The binder covers a mostly helical face of a CARD domain-containing protein from Characoidei, where exposed valine, leucine and isoleucine side chains lie beside a short loop. The binder is a nanobody (VHH) of 118 residues. All the structures and outcomes that follow come from computation, and none has been measured in an experiment.

Target sequence: LSADELSKVRLELIARVSEAVLKDVIDGLRSSNPPVLTGREANQILQANQVQEDRVGQLVDMVYNKGDVASVLMISILEQKDKHLTEKLDPEVKMNFKLQNNIFPC

Starting nanobody: QVQLVESGGGLVRPGGSLRLSCAASGSGVTLLDMGWYRQAPGKQRELVARISSSGSAKYADSVKGRFTISRDNAKNAVYLQMNSLKPEDTAVYYCNAIAKHGTYGNYWGQGTQVTVSS

The predicted pose of the binder on its target:
Amino acid sequence: LSADELSKVRLELIARVSEAVLKDVIDGLRSSNPPVLTGREANQILQANQVQEDRVGQLVDMVYNKGDVASVLMISILEQKDKHLTEKLDPEVKMNFKLQNNIFPC
Amino acid sequence: QVQLVESGGGLVRPGGSLRLSCAASGSGVTLLDMGWYRQAPGKQRELVARISSSGSAKYADSVKGRFTISRDNAKNAVYLQMNSLKPEDTAVYYCNAIAKHGTYGNYWGQGTQVTVSS
């Protein structure tokens, strides 16, 4: 999944990512090789926003601005931490099941 | 230590085909998302295709219908079948993988040259 794909699912992530999953994703992005988030960036997400949905939105926006591979890493961590959530986040999987074709939106 | 090794690049005439392979080495590696990127001289690296752990594939518009990405989880490998090659496909092709080996990581291969020329 690319950075463009992450932007398209932004609203779904805001609505569905739990506090526990958010913290796990941030930890994974901080400890990844190479790290995607710094400790300062993680603190900004968690401490500057009091509403959970704003925390998720800021996470998504930060990762999106870090590029395509960072976005794929985030989605891969999400798949590991909350499989049911990621089944709704992959529009290419839904498209393939419904249409049985290889059409890729830009 | 996750290492990706690409193969299958070469010189081919327009309209020809090549199959790129990328294998991951290292014990205890779980491959999550894998893909191919390419970089032509003087240009930025661009996505060619990606395939998720569930097998869902995404392609750049410029290669749709001509390229097919697949993976073999038993071999820790990802493949790119490139048909109907055009001179515009000339680039170094890089394998990329998101993997878990203790922590999560983003890994790149060394690149393999694909040249499409008359």
């Amino acid at each position: 999944l690319s950075a463009d794909e992450l932007s398209k699912v932004r609203l779904e992530l805001i609505a569905r990512v739990s506090e526990a999953v958010l913290k796990d994703v941030i930890d994974g992005l901080r400890s990844s090789n190479p790290p995607v988030l710094t400790g300062r960036e993680a603190n900004q997400i968690l401490q500057a926003n009091q509403v959970q949905e704003d925390r998720v939105g800021q996470l998504v926006d930060m990762v999106y601005n870090k590029g395509d591979v960072a976005s794929v890493l985030m989605i891969s961590i999400l798949e590991q931490k909350d499989k049911h959530l990621t089944e709704k986040l992959d529009p290419e999987v839904k498209m393939n099941f419904k249409l049985q074709n290889n059409i890729f939106p830009c | 230590q996750v290492q990706l090794v690409e193969s299958g690049g070469g010189l081919v005439r327009p309209g020809g085909s090549l199959r790129l392979s990328c294998a991951a080495s290292g014990s205890g590696v779980t491959l999550l998302d894998m893909g191919w990127y390419r970089q032509a001289p003087g240009k930025q690296r661009e996505l060619v295709a990606r395939i998720s752990s569930s097998g869902s594939a995404k392609y750049a518009d410029s290669v749709k219908g001509r390229f097919t990405i697949s993976r073999d989880n038993a071999k820790n490998a990802v493949y790119l079948q490139m048909n109907s090659l055009k001179p515009e496909d000339t680039a170094v092709y890089y394998c990329n993988a998101i993997a878990k080996h203790g922590t999560y990581g983003n890994y790149w291969g060394q690149g393999t040259q694909v040249t499409v020329s008359s």

Residues are numbered sequentially along each chain, with no antibody numbering scheme. At the start, CDR1 lies against the target's Val72, Ser76 and Gln80, while CDR3 reaches across Val69, Leu73 and Ile77 to the loop at target Asn33. From the nanobody's framework, Tyr37 hydrogen bonds to target Asp68 and Trp108 rests on target Val69. Each step mutates the running best and is compared with it.

Step 1 is p.Tyr107Arg, at a CDR3 residue that only grazes target Asn33. The mutation is predicted to be neutral and is not kept. The pose shifts and the arginine hydrogen bonds to the backbone of target Asn33, but a bond from a long, flexible side chain may do little more than repay the cost of desolvating and ordering it.

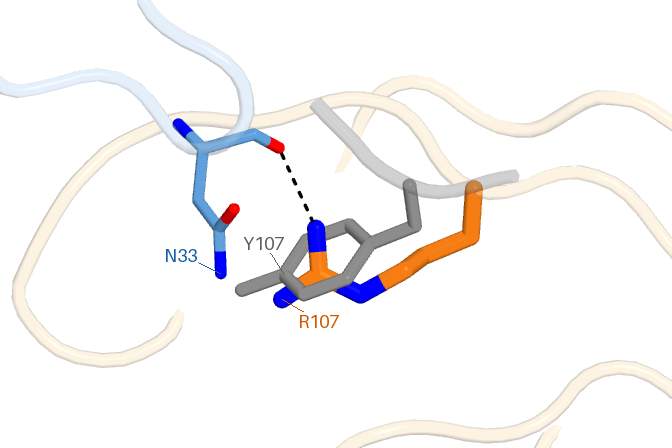
The p.Tyr107Arg site beside target Asn33, with the old side chain in gray, the new one in orange and target residues in blue. Here and below, any dashes link polar atoms that lie close in one sampled model; the text counts only contacts that most of the models share.

Step 2, p.Leu32Phe, changes the CDR1 leucine that sits against target Ser76 and Gln80. Predicted binding is far weaker, so leucine stays. The variant has no reliable placement on the target. A rigid aromatic ring is probably too bulky for the space that leucine occupies against this helix.

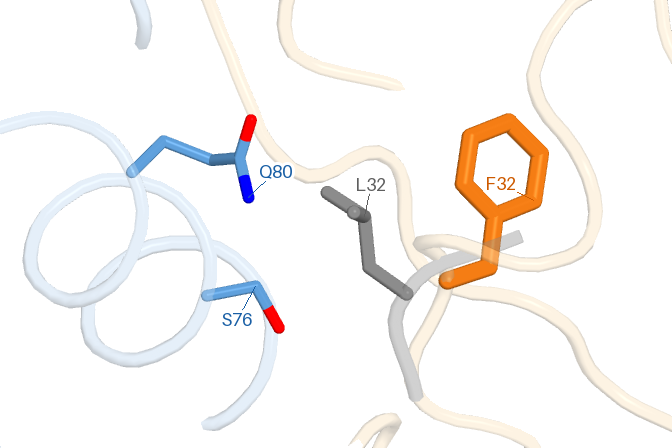
The p.Leu32Phe variant laid onto the earlier design's pose, with target Ser76 and Gln80.

In step 3, p.Ser53Ala removes the hydroxyl from a CDR2 serine that just brushes target Glu79. The computed effect is negligible, and the running best is unchanged. Alanine has no consistent contact, although in the shifted pose nanobody Leu47 meets target Leu99. The hydroxyl apparently contributes little.

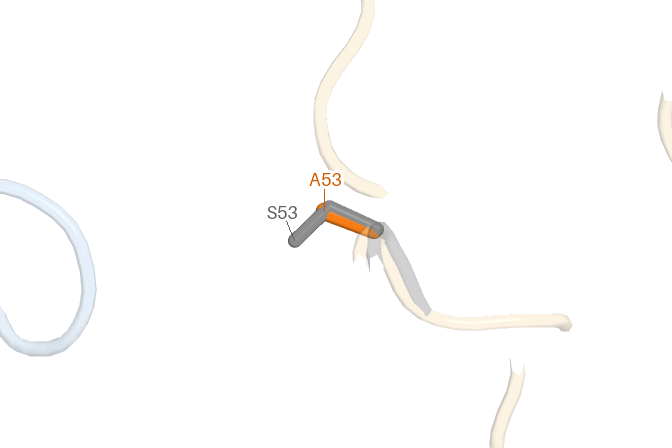
The p.Ser53Ala site with the old binder laid onto the new pose, and no target residue near enough to draw.

Step 4 combines p.Tyr104Gln and p.Gly105Leu in CDR3. Tyr104 packs against target Gly28, Ile77 and Gln80 and shares a main-chain hydrogen bond with target Asn33, while Gly105 lightly touches target Asn33 and Leu73. The pair is predicted to be strongly deleterious and is dropped. No dependable pose emerges. Losing the ring could leave a gap, and leucine could crowd a spot that held no side chain, but this step cannot separate the two effects.

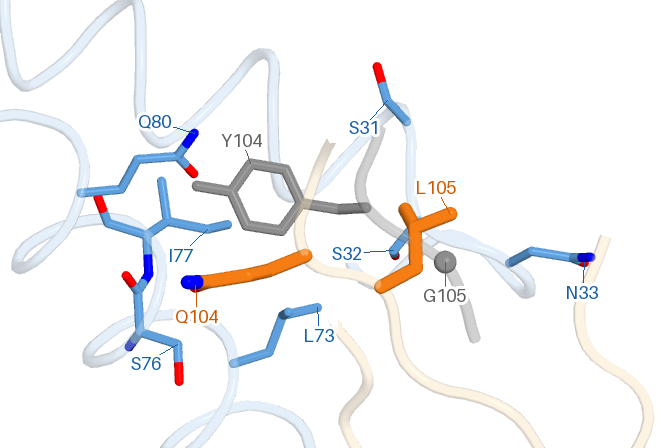
The p.Tyr104Gln and p.Gly105Leu sites among target Ser31, Ser32, Asn33, Leu73, Ser76, Ile77 and Gln80.

Step 5 makes p.Ser56His in CDR2, where the serine lies against target Val93. Predicted binding stays about the same, and serine is retained. Histidine rests on target Met95 instead, and nanobody Leu47 again meets target Leu99. This looks like an exchange of peripheral contacts with no net gain.

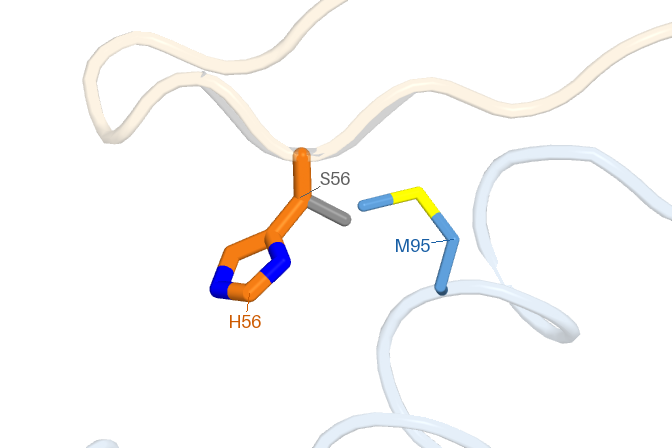
The p.Ser56His site near target Met95, with the old binder laid onto the new pose.

Step 6 is p.Ile98Ser, at the CDR3 isoleucine that packs against target Leu73. This is computed to be highly unfavorable and is discarded. The complex no longer has a well-defined pose. A small polar side chain probably leaves the hydrophobic surface of the target helix poorly covered.

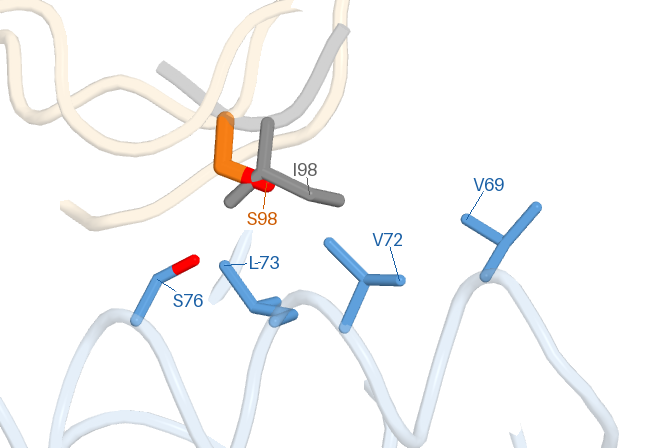
The p.Ile98Ser site facing target Val69, Val72, Leu73 and Ser76.

Step 7, p.Ile98Leu, puts an isomer in place of that same isoleucine opposite target Leu73. Predicted binding is weaker, though by less than with serine, and Ile98 stays. Leucine touches both Val72 and Leu73 of the target, the pose moves, and nanobody Asp33 gains a hydrogen bond to target Ser76. The added contacts do not account for the decline. Taken with serine, the result suggests that this position needs both hydrophobic bulk and the particular shape of a β-branched isoleucine.

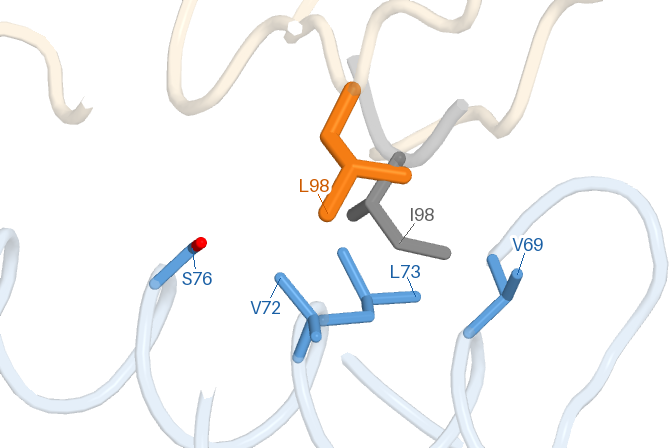
The p.Ile98Leu site facing target Val69, Val72, Leu73 and Ser76.

Step 8 pairs p.Ala57Glu with p.Tyr104Asp. Ala57 in CDR2 is marginally in contact with target Glu92 and Asn96, and Tyr104 has its ring against target Gly28, Ile77 and Gln80. The combination is predicted to be deleterious and is set aside. Its placement is uncertain, so any explanation is tentative. Glutamate may be repelled by target Glu92, and aspartate would put a charge where a ring covered nonpolar surface. Either or both could be responsible.

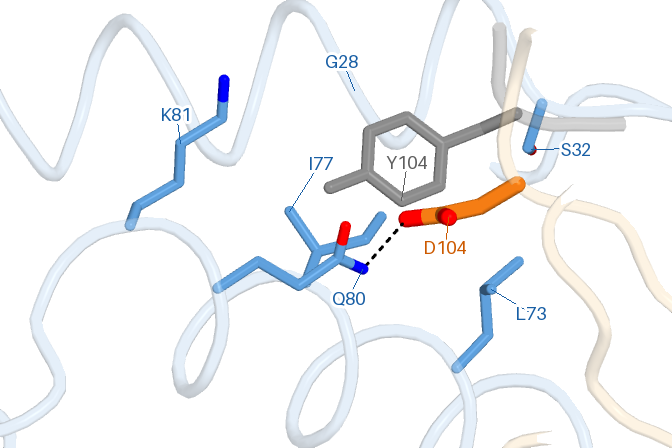
The p.Tyr104Asp site with target Gly28, Ser32, Leu73, Ile77, Gln80 and Lys81.

In step 9, p.Asp33Asn alters the CDR1 aspartate that rests on target Val72. The mutation is computed to be favorable, and this design becomes the running best. Asparagine keeps the same contact in a shifted pose. Since the two side chains are nearly the same size, the likely advantage is the loss of a negative charge, which is costly to shield from water against a valine.

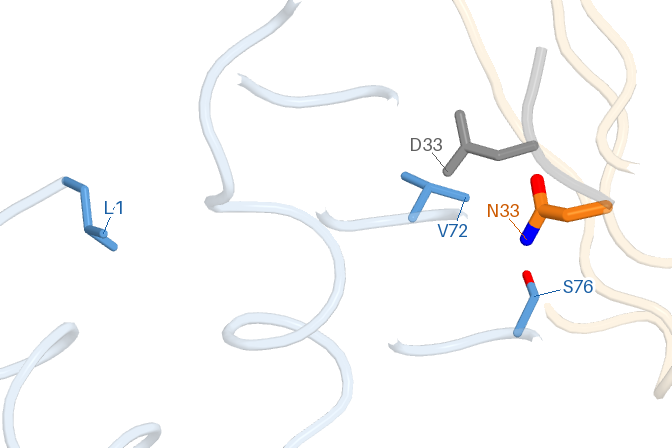
The p.Asp33Asn site with target Leu1, Val72 and Ser76.

Step 10, p.Asn33Val, replaces the nanobody's new asparagine, still against target Val72. It is predicted to be neutral, so asparagine is carried forward. Valine also packs against target Val72, and as the pose adjusts, nanobody Arg50 forms a salt bridge with target Asp68. The similar showing of an amide and a hydrocarbon supports the idea that being uncharged is what counts here.

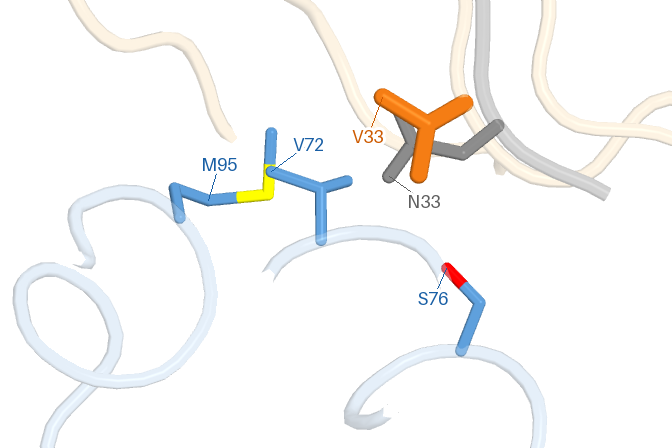
The p.Asn33Val site with target Val72, Ser76 and Met95.

Step 11 is p.Gly105Asn, at the CDR3 glycine that now only skims target Asn33. Predicted binding is stronger, and the mutation joins the running best. The new side chain hydrogen bonds to target Asn33, the pose shifts, and nanobody Thr103 gains hydrogen bonds to target Ser31, including its backbone. A short amide plausibly suits this polar loop and helps seat CDR3 along it. Position 105 evidently has room for a side chain, although leucine was never tried there alone.

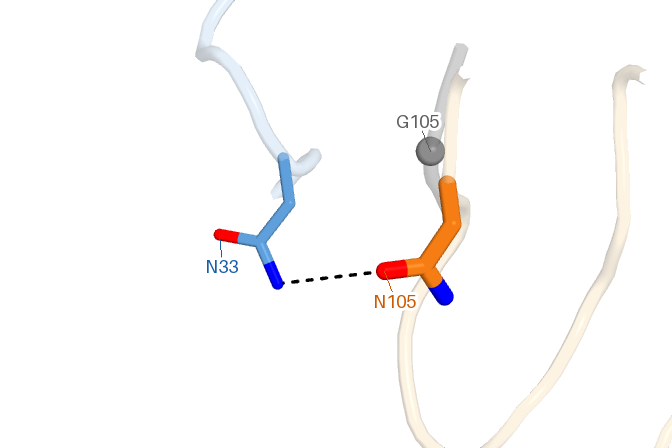
The p.Gly105Asn site beside target Asn33.

Step 12 makes p.Lys58Gly in CDR2. In the running best, this lysine forms a salt bridge with target Glu92 and lies against target Met95. There is essentially no change in predicted binding, and lysine is kept. Glycine retains only a faint contact with target Met95. The salt bridge is probably worth little, as is common for ion pairs exposed to solvent.

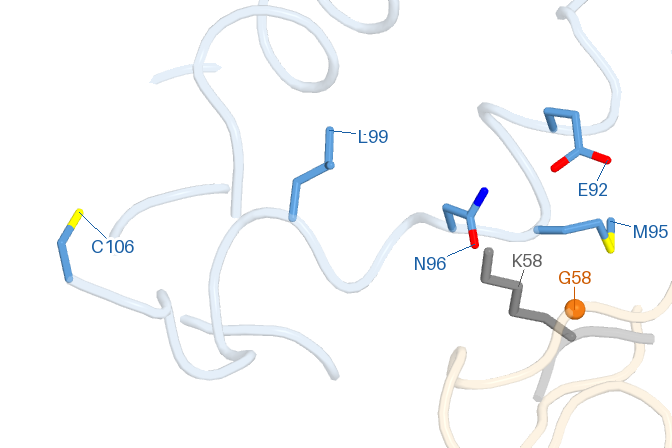
The p.Lys58Gly site with target Glu92, Met95, Asn96, Leu99 and Cys106.

Step 13, p.Asn106Ser, shortens a CDR3 residue whose main chain hydrogen bonds to that of target Asn33. The computed effect is neither favorable nor unfavorable, and the running best stands. Serine preserves that bond, which needs no particular side chain. Nanobody Asn105 makes further contact with target Asn33, while Thr103 loses its bonds to target Ser31 and Tyr104 loses touch with target Gly28. These changes may roughly cancel.

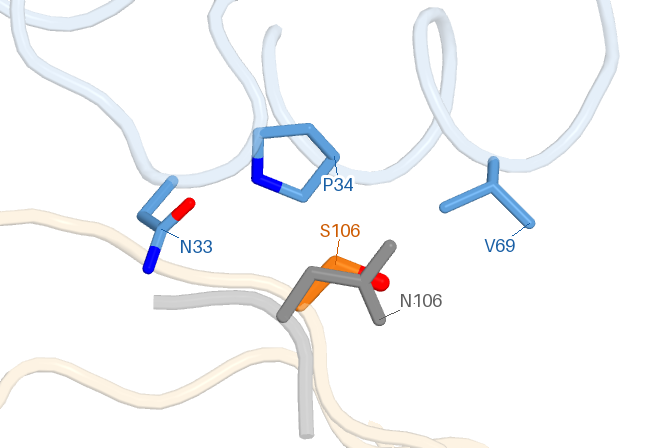
The p.Asn106Ser site with target Asn33, Pro34 and Val69.

Step 14 is p.Tyr104Leu. The tyrosine now packs against target Gly28, Leu73 and Ile77 and still has its main-chain bond to target Asn33. The mutation is computed to be strongly unfavorable and is not carried forward. Leucine touches target Ile77 and Gln80, but the main-chain bond is gone and the pose moves. Nanobody Leu32 leaves target Ser76 and Thr103 leaves target Ser31, and new contacts with target Val69 and Ser32 do not compensate. This isolates position 104 and agrees with the paired glutamine and aspartate variants. The broad, flat tyrosine seems to anchor CDR3 in a way that hydrophobicity alone cannot.

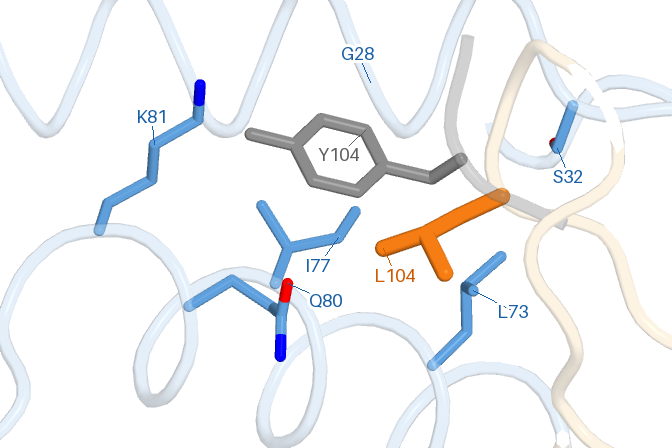
The p.Tyr104Leu site with target Gly28, Ser32, Leu73, Ile77, Gln80 and Lys81.

Step 15 brings together p.Tyr59Trp and p.Asn106Ile. Tyr59 in CDR2 has no consistent target contact, and Asn106 holds its main-chain bond to target Asn33. The pair is predicted to be beneficial, and both mutations enter the running best. Tryptophan also lacks a stable contact, whereas isoleucine keeps the bond and packs against target Pro34 and Val69. In the shifted pose, nanobody Tyr37 gains target Val69 and Ile98 gains target Val72. Better hydrophobic packing around position 106 is a plausible explanation, but neither mutation is tested alone, so the credit belongs to the pair.

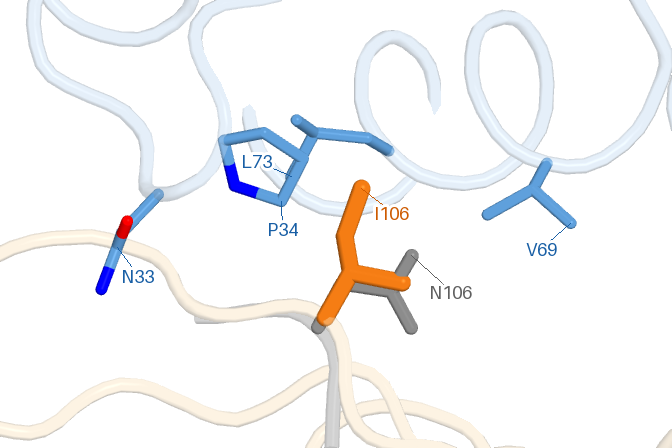
The p.Asn106Ile site with target Asn33, Pro34, Val69 and Leu73.

Step 16 combines p.Ser56Ile and p.Ile106Phe. Ser56 by now makes no regular contact, while Ile106 lies against target Pro34 and Val69 and bonds to the target Asn33 backbone. Predicted binding is weaker, and neither mutation is kept. Ile56 reaches target Val93, and Phe106 adds target Val36 and Leu73 to the existing contacts. Nanobody Lys58 meets target Glu5 and Tyr104 hydrogen bonds to target Gln80, but Tyr37 stops packing against target Asp68. The larger ring might pry the framework away, though the contacts give no clear explanation and the mutation at position 56 could be responsible.

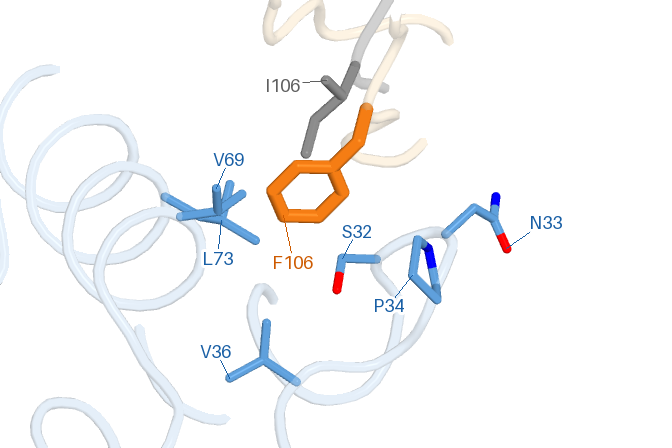
The p.Ile106Phe site with target Ser32, Asn33, Pro34, Val36, Val69 and Leu73.

The best design overall is the one from step 15, carrying p.Asp33Asn, p.Tyr59Trp, p.Gly105Asn and p.Asn106Ile. Its predicted binding is far stronger than that of the starting nanobody, although the modelled interface is only moderately confident.

Final nanobody: QVQLVESGGGLVRPGGSLRLSCAASGSGVTLLNMGWYRQAPGKQRELVARISSSGSAKWADSVKGRFTISRDNAKNAVYLQMNSLKPEDTAVYYCNAIAKHGTYNIYWGQGTQVTVSS

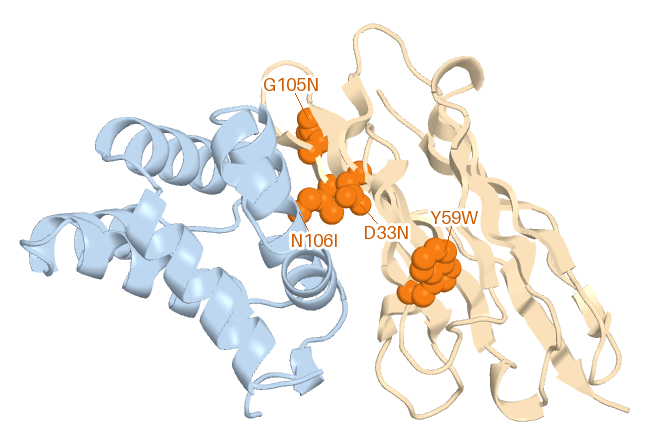
The whole final complex, with the target in pale blue, the binder in pale orange and the side chains that differ from the start as orange spheres.

For this target, the predictions favor a binder that covers the nonpolar patch of Val69, Val72, Leu73 and Ile77 with well-fitted side chains. On the nanobody, that means tyrosine at 104, isoleucine at 98, leucine at 32 and an uncharged residue such as asparagine or valine at 33, supported by framework Tyr37 and Trp108. Along the target's loop, they favor main-chain hydrogen bonds from positions 104 and 106 and a short polar amide at 105. Isoleucine at 106 fits against target Pro34 and Val69, though its benefit is seen only together with Trp59.

The changes tried at nanobody positions 53, 58 and 107, and histidine at 56, make little predicted difference, and Lys100 remains an untested concern because it sits near the like charge of target Lys81. The predictions argue against replacing Tyr104 with smaller residues, shrinking or reshaping Ile98, putting phenylalanine at 32 or leaving a negative charge against target Val72. They also give no support to adding bulk at 56 and 106 together, even though it creates more contacts.